Researcher: The nanobody covers a largely hydrophobic surface of strands and helices, edged with charged residues, on a Bacillaceae secreted and surface protein containing fasciclin-like repeats.

Target: MVETLKGEGPFTVFAPTDEAFNKLLKDLGITADELLARQDLKDILLYHVLPGKVMSGDLKEGMQAQTLAKKNVTISLDPVQVNEANVVTPDVEASNGVIHVIDKVLLPK

Starting nanobody: EVQLVESGGGLVQTGDSLRLSCAASGSTFFIYIMAWFRQAPGKQRELVARVILGLFTHYADFAKVRFTISRDTAKQTVYLQMSSLRPEDTAVYYCAVEDYDGEYWGQGTQVTVSS

Structure prediction before any mutation:
């Protein structure tokens, strides 16, 4: 996975809203500083990133996509979801890929 | 390899505002953290603000009220809007990014706030 991504784009990012992060902090009973100090922070963040440019039109019901954290997320349609998170704004253009804004932070299982 | 160019620093007076910019080049968009740090003479470098996964923002306590970090995804540029500047904000402000390959730092831009 790592070697596949060296010097390669594009990427797909499932980016939680501020509200989604704040809800996670509240649910865990921790501060933002405590979340950002976790030793597994990088794995959590990489779980939000797919190799390749995956537009909303490329998504399929039940699709398993391997993230940069080497764990899969599951796609659902109608409504469009990544795991339990709803995609609230799909297909946000980025210089080397695409962002899908989601309403929940993805946590590796 | 990521290259970072900061701009927008300068000499201003107490109460003024400044907007710092940092343009990232040579990198993919999947810079998952973009941040501003600052270092005053004789002090340790300290976090000012971060943007995580392009949307989640996090601020140091001193910055929460007076500073705003934002990002332009189409340009791989991060901004720091600073308002109500004080002499204690005088520092070199550094842009930092973290992508899959590592952590990268700009050369810094000087902000000097006179009384």
């Amino acid at each position: 996975m790592v070697e596949t991504l060296k010097g390669e784009g594009p990427f797909t990012v499932f980016a939680p809203t501020d509200e989604a992060f704040n809800k996670l902090l509240k649910d865990l009973g921790i501060t933002a500083d405590e979340l950002l100090a976790r030793q597994d922070l990088k794995d959590i963040l990489l779980y939000h990133v797919l190799p390749g440019k995956v537009m909303s039109g490329d998504l399929k019901e039940g699709m398993q996509a391997q993230t940069l954290a080497k764990k899969n997320v599951t796609i659902s349609l109608d409504p469009v979801q990544v795991n339990e998170a709803n995609v609230v704004t799909p297909d946000v253009e980025a210089s080397n890929g695409v962002i899908h804004v989601i309403d929940k932070v993805l946590l590796p299982k | 390899e990521v290259q970072l160019v900061e701009s927008g620093g300068g000499l201003v007076q107490t109460g003024d505002s400044l907007r710092l910019s940092c343009a990232a080049s040579g990198s993919t968009f999947f810079i998952y953290i973009m941040a501003w740090f600052r270092q005053a003479p004789g002090k340790q470098r300290e976090l000012v603000a971060r943007v995580i996964l392009g949307l989640f923002t996090h601020y140091a306590d001193f910055a929460k009220v007076r500073f705003t970090i934002s990002r332009d995804t189409a340009k791989q540029t991060v901004y720091l809007q600073m308002s109500s500047l004080r002499p204690e904000d005088t520092a070199v402000y550094y842009c930092a990014v973290e992508d899959y390959d590592g952590e990268y730092w700009g050369q810094g831009t000087q902000v000097t706030v006179s009384s």

How does it sit there?

Modeller: CDR1 lies over the target's Phe11, Val13 and Leu45, CDR2 stretches from its Val13 to Phe21 and Leu36, and CDR3 reaches its Leu46. Numbering is sequential along each chain, not an antibody scheme. All structures and binding effects here are computed predictions, not measurements.

Researcher: What happens with the binder substitutions arginine 50 to lysine, leucine 55 to phenylalanine and glutamate 98 to tryptophan?

Modeller: They are predicted to weaken binding, and no reliable pose emerges. Binder Arg50 and Glu98 only graze the target, whereas Leu55 rests against its Ala15 and Val101. A ring may crowd that spot, but the substitutions cannot be separated.

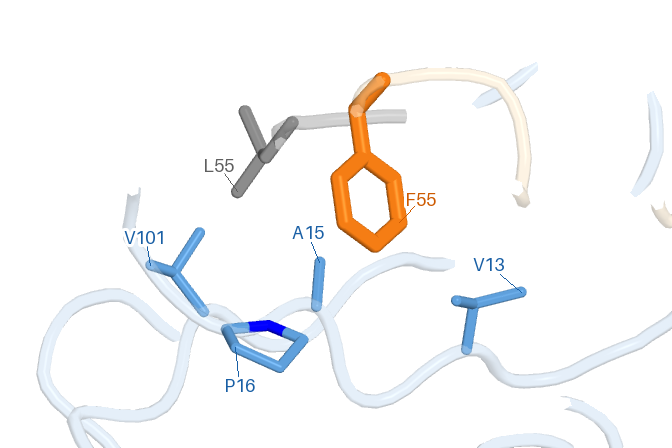
Leucine 55 to phenylalanine near target Ala15 and Val101, with the old side chain gray, the new one orange and target residues blue. In every panel, a dashed line is a polar contact in that particular model; the text goes by what most predictions agree on, which may be fewer bonds.

Researcher: And leucine 53 to asparagine, leucine 55 to arginine and tyrosine 100 to phenylalanine?

Modeller: Binding is predicted to diminish sharply, with the pose uncertain. Binder Leu53 normally meets the target's Val13, Leu45 and His48. Polar groups there and at 55 plausibly suit this greasy surface poorly.

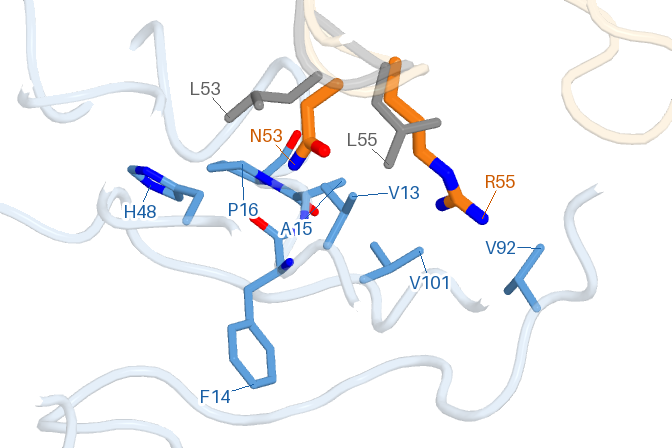
Leucine 53 to asparagine and leucine 55 to arginine, overlaid on the earlier pose near target Val13, His48 and Val101.

Researcher: What about serine 27 to asparagine, phenylalanine 29 to proline and phenylalanine 30 to leucine?

Modeller: Predicted binding is essentially unchanged. Binder position 27 still makes no lasting contact. Pro29 adds packing on the target's Gly7, Glu8 and Phe11, while Leu30 keeps target Phe11 and Val49 but loses Val13. Gains and losses may cancel, and the starting design stays.

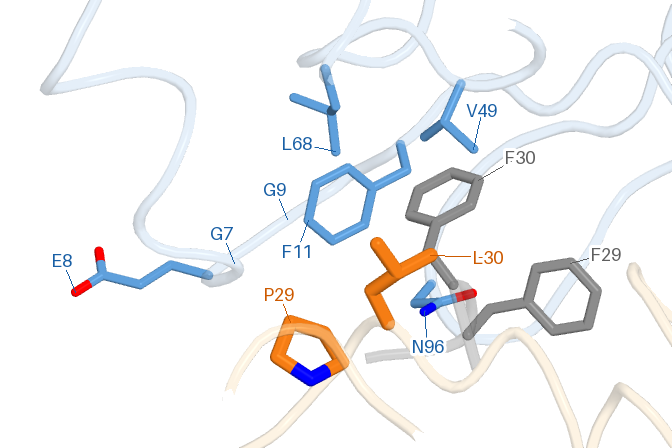
Phenylalanine 30 to leucine and phenylalanine 29 to proline beside target Gly7, Phe11 and Val49.

Researcher: How about phenylalanine 29 to aspartate, isoleucine 52 to leucine and glycine 54 to tyrosine?

Modeller: This candidate is predicted to boost binding greatly and becomes the running best. Binder Tyr54 reaches the target's Val13 and Ile99, where glycine offers no side chain. Position 29 trades a glancing contact with target Asn96 for one with Lys6, which also gains a salt bridge to binder Asp101. Leu52 keeps target Leu36 and Leu45. Extra hydrophobic cover and charge pairing could both contribute.

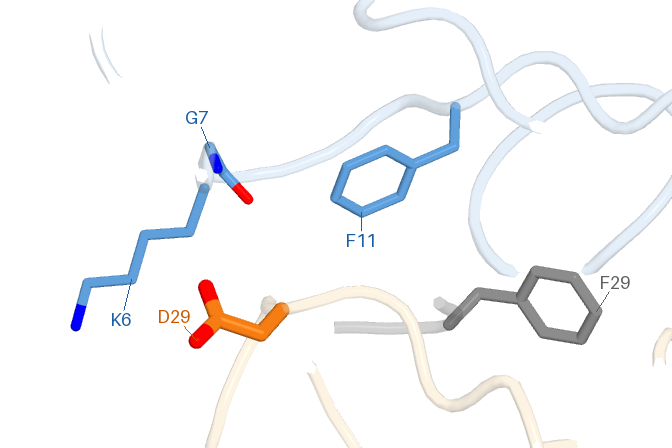
Phenylalanine 29 to aspartate near target Lys6, with the old binder overlaid on the new pose.

Researcher: From there, leucine 53 to glutamate, leucine 55 to tyrosine and phenylalanine 56 to tyrosine?

Modeller: They are predicted to weaken binding severely, leaving no trustworthy pose. The original side chains cover the target's Leu45, Val101 and Phe21 respectively. Burying a charge or hydroxyl groups there may be costly.

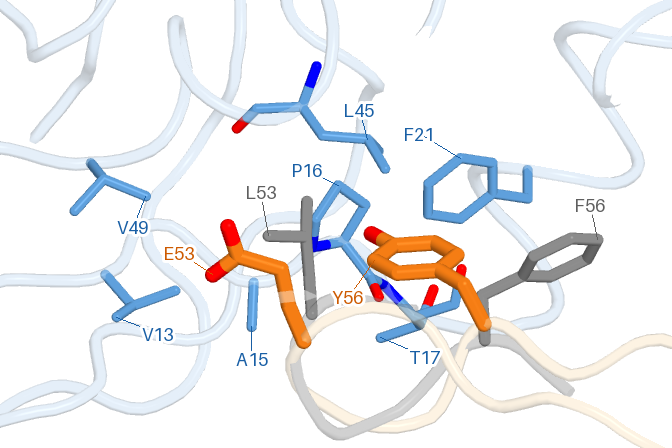
Phenylalanine 56 to tyrosine and leucine 53 to glutamate, overlaid on the earlier pose near target Phe21 and Leu45.

Researcher: What of phenylalanine 30 to glycine, leucine 52 to isoleucine and tyrosine 100 to phenylalanine?

Modeller: The set is predicted to diminish binding. Binder Gly30 gives up the ring's packing on the target's Phe11, Val13 and Val49, and the salt bridge to target Lys6 disappears. Ile52 keeps the same partners. Phe100 reaches target Phe11 and Leu68, apparently without compensating.

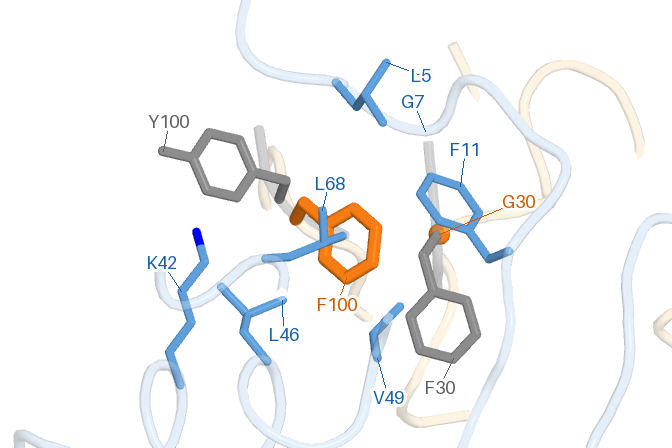
Tyrosine 100 to phenylalanine and phenylalanine 30 to glycine around target Phe11, Leu46 and Val49.

Researcher: And histidine 58 to leucine?

Modeller: Predicted binding holds steady, so the running best stays. The hydrogen bond to the target's Asp33 goes, while leucine contacts its Ala32 and Leu36. Nonpolar contact seems a fair exchange here.

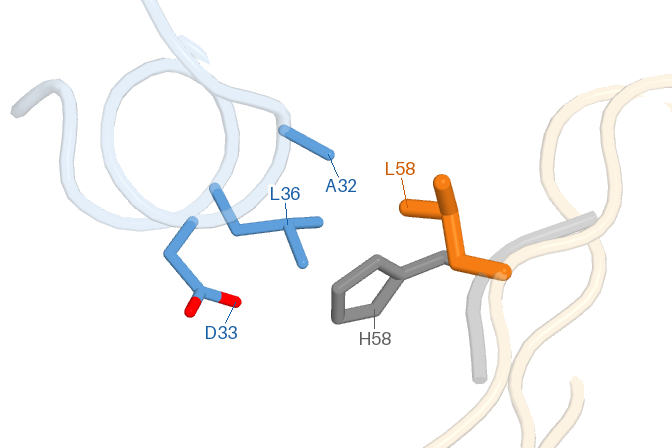
Histidine 58 to leucine beside target Ala32, Asp33 and Leu36.

Researcher: What about tyrosine 100 to methionine?

Modeller: It makes no appreciable difference to predicted binding and is not kept. Methionine retains the backbone hydrogen bond to the target's Lys42 and packing on its Leu46, exchanging target Lys6 for Leu68. The ring appears dispensable.

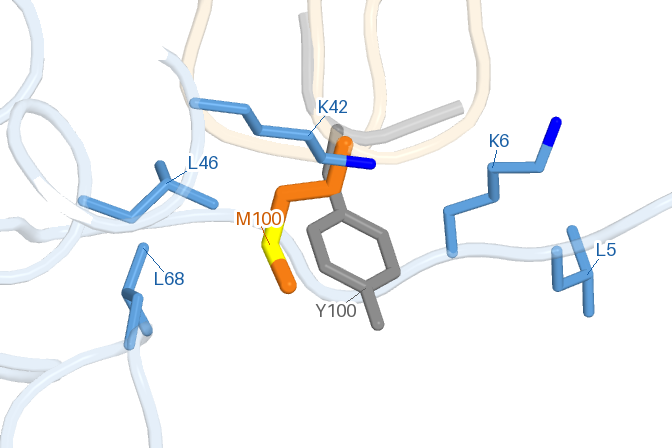
Tyrosine 100 to methionine among target Lys42, Leu46 and Leu68.

Researcher: How does leucine 53 to valine fare?

Modeller: It is predicted to weaken binding greatly. Valine still touches the target's Leu45 but no longer its His48, and binder Thr28 leaves target Glu8. Being hydrophobic seems insufficient here: leucine's reach and shape probably matter.

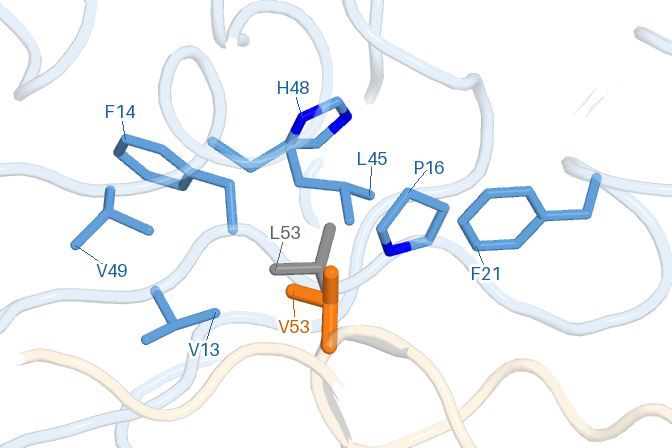
Leucine 53 to valine near target Leu45 and His48.

Researcher: And tyrosine 32 to glutamate?

Modeller: This is predicted to diminish binding. Glutamate stays against the target's Lys42 and Leu45 but loses its Leu46. Despite the nearby positive charge, a broad ring seems better suited to these leucines.

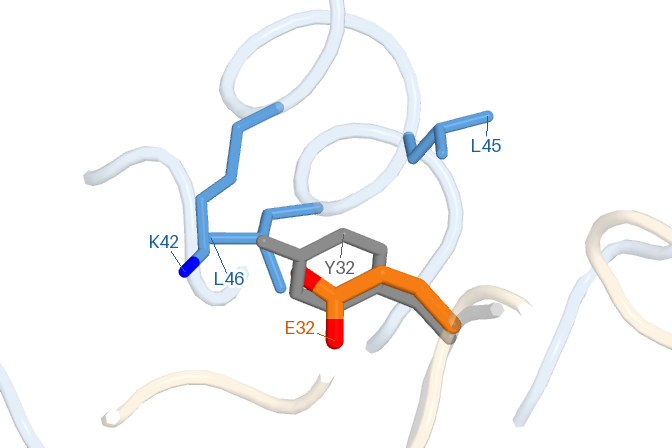
Tyrosine 32 to glutamate beside target Lys42, Leu45 and Leu46.

Researcher: What about phenylalanine 30 to tryptophan?

Modeller: Tryptophan is predicted to weaken binding, although it keeps the target's Phe11, Val13 and Val49 and adds its Leu46. Binder Asp101 loses the salt bridge to target Lys6, while framework hydrogen bonds appear. The larger ring may shift the binder, but contacts alone leave the result unexplained.

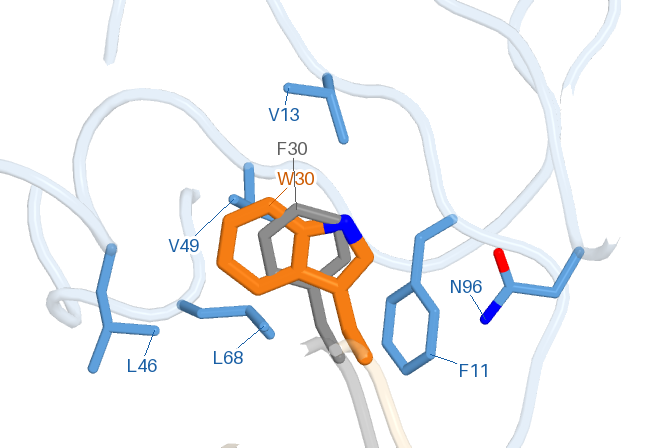
Phenylalanine 30 to tryptophan among target Phe11, Val13, Leu46 and Val49.

Researcher: How about aspartate 29 to glutamate, tyrosine 54 to asparagine and leucine 55 to lysine?

Modeller: Together they are predicted to diminish binding steeply, with no dependable pose. Position 29, previously by the target's Lys6, keeps its charge. The other substitutions make side chains that cover target Val13, Ile99 and Val101 polar, a likelier source of trouble.

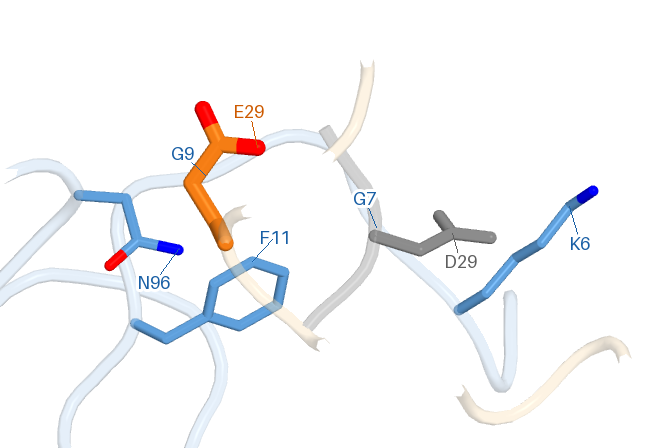
Aspartate 29 to glutamate, overlaid on the earlier pose near target Lys6.

Researcher: And phenylalanine 56 to methionine?

Modeller: Methionine is predicted to strengthen binding, and this candidate becomes the running best. It keeps the target's Phe21 and exchanges its Asp18 for Pro16. Binder Leu52 now also reaches target Phe21, and Thr57 adds a hydrogen bond to target Asp18. A flexible chain may let its neighbours settle closer, outweighing lost contacts with target Glu8 and Ala15.

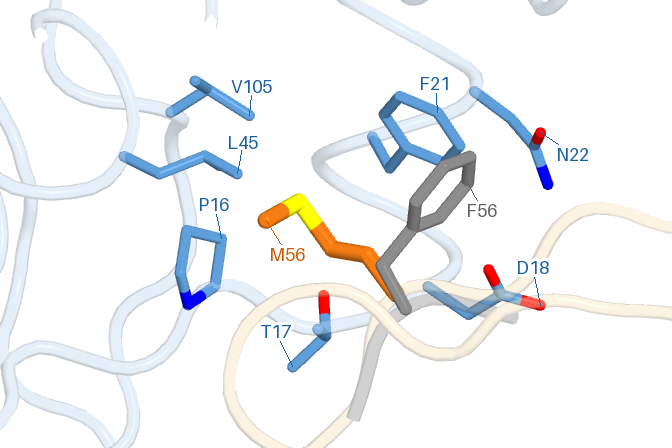
Phenylalanine 56 to methionine near target Pro16, Asp18 and Phe21.

Researcher: From there, isoleucine 33 to lysine, tyrosine 54 to glycine and tyrosine 100 to glutamate?

Modeller: They are predicted to weaken binding heavily. Binder Lys33 leaves the target's Leu45 and merely brushes its Leu41, while Gly54 abandons target Val13 and Ile99. Glu100 keeps the backbone hydrogen bond to target Lys42. Lost hydrophobic cover is a plausible cause.

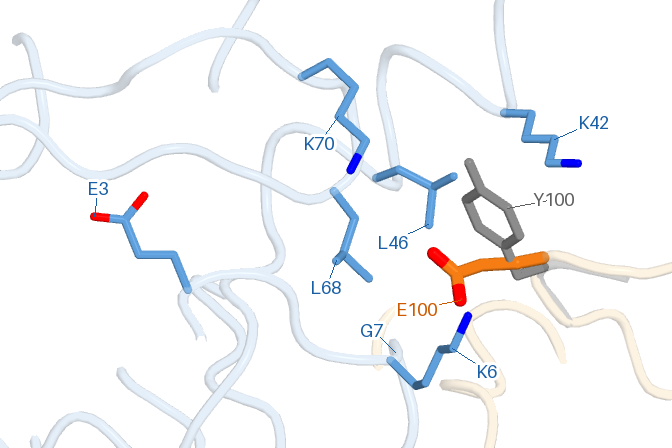
Tyrosine 100 to glutamate near target Lys42 and Leu46.

Researcher: What of methionine 56 to phenylalanine, threonine 57 to proline and tyrosine 100 to isoleucine?

Modeller: Binding is predicted to diminish. Binder Pro57, lacking both a backbone NH and a hydroxyl, loses the hydrogen bonds to the target's Asp18. Phe56 undoes the earlier improvement, and Leu52 leaves target Phe21. Ile100 still meets target Leu46, so the CDR2 substitutions look more suspect.

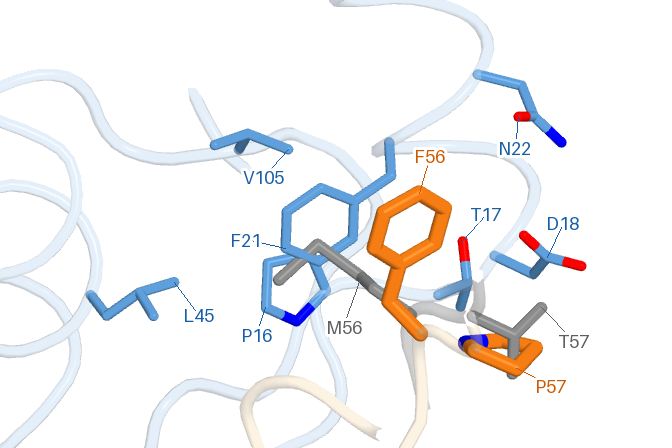
Methionine 56 to phenylalanine and threonine 57 to proline near target Asp18 and Phe21.

Researcher: And tyrosine 54 to tryptophan?

Modeller: It is predicted to weaken binding drastically. Tryptophan keeps the target's Val13 and Ile99 and adds its Ala94, but binder Leu55 slips from target Pro16 and Thr17 toward Ala15, and Leu52 loses target Phe21. The extra bulk may displace the loop.

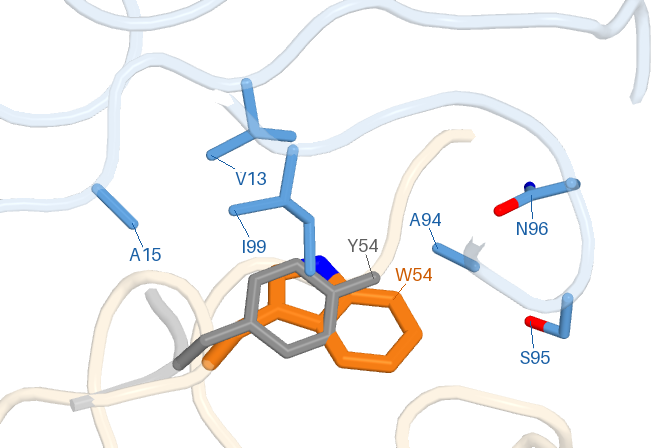
Tyrosine 54 to tryptophan among target Val13, Ala94 and Ile99.

Researcher: How about tyrosine 32 to glutamine, leucine 55 to asparagine and histidine 58 to isoleucine?

Modeller: This candidate is predicted to diminish binding greatly, and its placement is uncertain. Binder position 58 accepts leucine, so suspicion falls more on the polar amides replacing side chains that cover the target's Leu45, Leu46 and Val101.

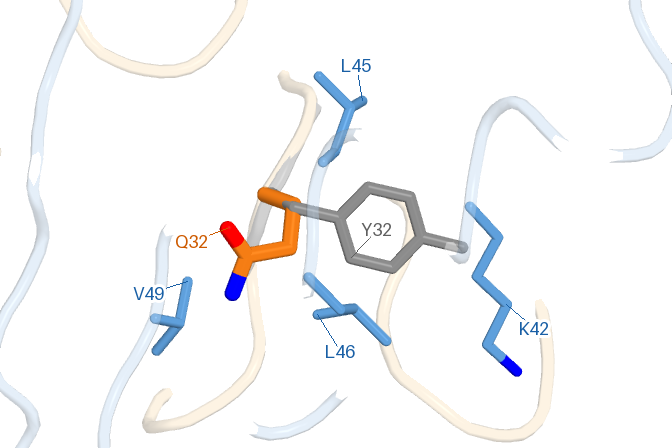
Tyrosine 32 to glutamine, overlaid on the earlier pose near target Leu45 and Leu46.

Researcher: What about phenylalanine 30 to isoleucine, leucine 55 to aspartate and threonine 57 to isoleucine?

Modeller: Again binding is predicted to weaken sharply, without a credible pose. The binder loses its ring by the target's Phe11, gains a charge where it covers target Val101, and drops its hydroxyl by target Asp18. Any of these could contribute.

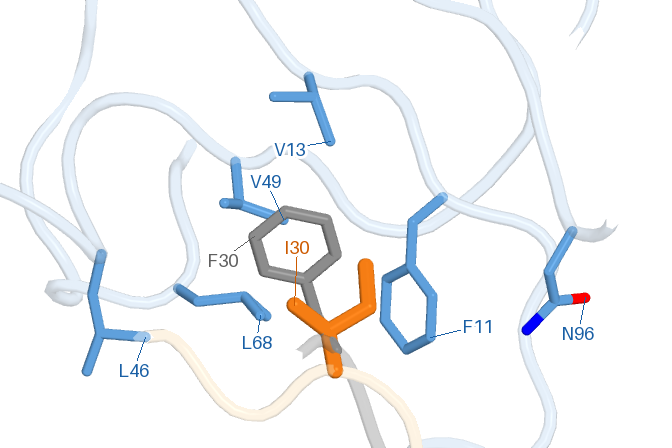
Phenylalanine 30 to isoleucine near target Phe11, Val13 and Val49.

Researcher: And tyrosine 54 to glycine, methionine 56 to phenylalanine and tyrosine 100 to valine?

Modeller: They are predicted to diminish binding by a wide margin. Binder Gly54 uncovers the target's Val13 and Ile99, Phe56 loses its Pro16, and Leu52 leaves its Phe21. Val100 retains target Leu46 and the backbone hydrogen bond, so reverting CDR2 probably does most of the harm.

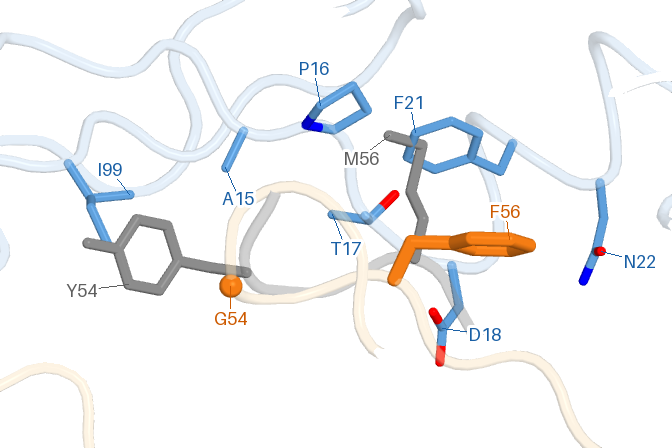
Methionine 56 to phenylalanine and tyrosine 54 to glycine near target Pro16, Phe21 and Ile99.

Researcher: Which design comes out best overall?

Modeller: The one carrying phenylalanine 29 to aspartate, isoleucine 52 to leucine, glycine 54 to tyrosine and phenylalanine 56 to methionine. These are predicted to strengthen binding greatly over the start, with a confidently modelled interface.

Final nanobody: EVQLVESGGGLVQTGDSLRLSCAASGSTDFIYIMAWFRQAPGKQRELVARVLLYLMTHYADFAKVRFTISRDTAKQTVYLQMSSLRPEDTAVYYCAVEDYDGEYWGQGTQVTVSS

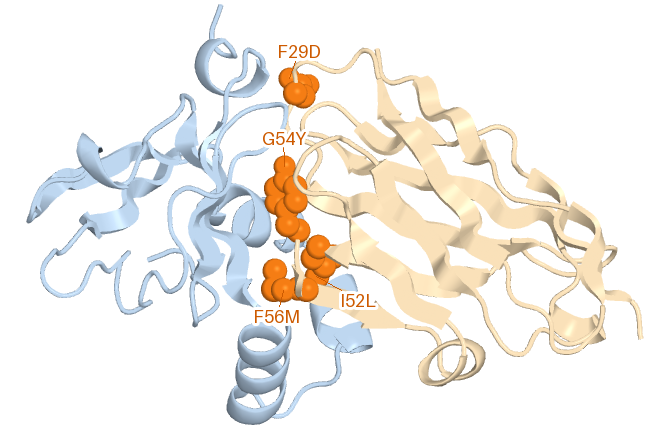
The final complex, with the target pale blue, the binder pale orange and side chains that differ from the start as orange spheres.

Researcher: So what does this target want from a binder?

Modeller: The predictions favor a closely fitted hydrophobic CDR2: Leu53 against the target's Leu45 and His48, Tyr54 over its Val13 and Ile99, Leu55 on its Val101, and Leu52 with flexible Met56 around its Phe21. Binder Thr57 supplies hydrogen bonds to target Asp18. In CDR1, they favor Phe30 over target Phe11 and Val49, and Tyr32 over target Leu45 and Leu46. Binder positions 58 and 100 are more forgiving, accepting leucine and methionine respectively.

They argue against valine at binder position 53, tryptophan at 30 or 54, and polar or charged groups over the hydrophobic patch. Every candidate replacing Leu55 loses a dependable pose, though always alongside other substitutions. Fit appears to matter more than bulk or added contacts.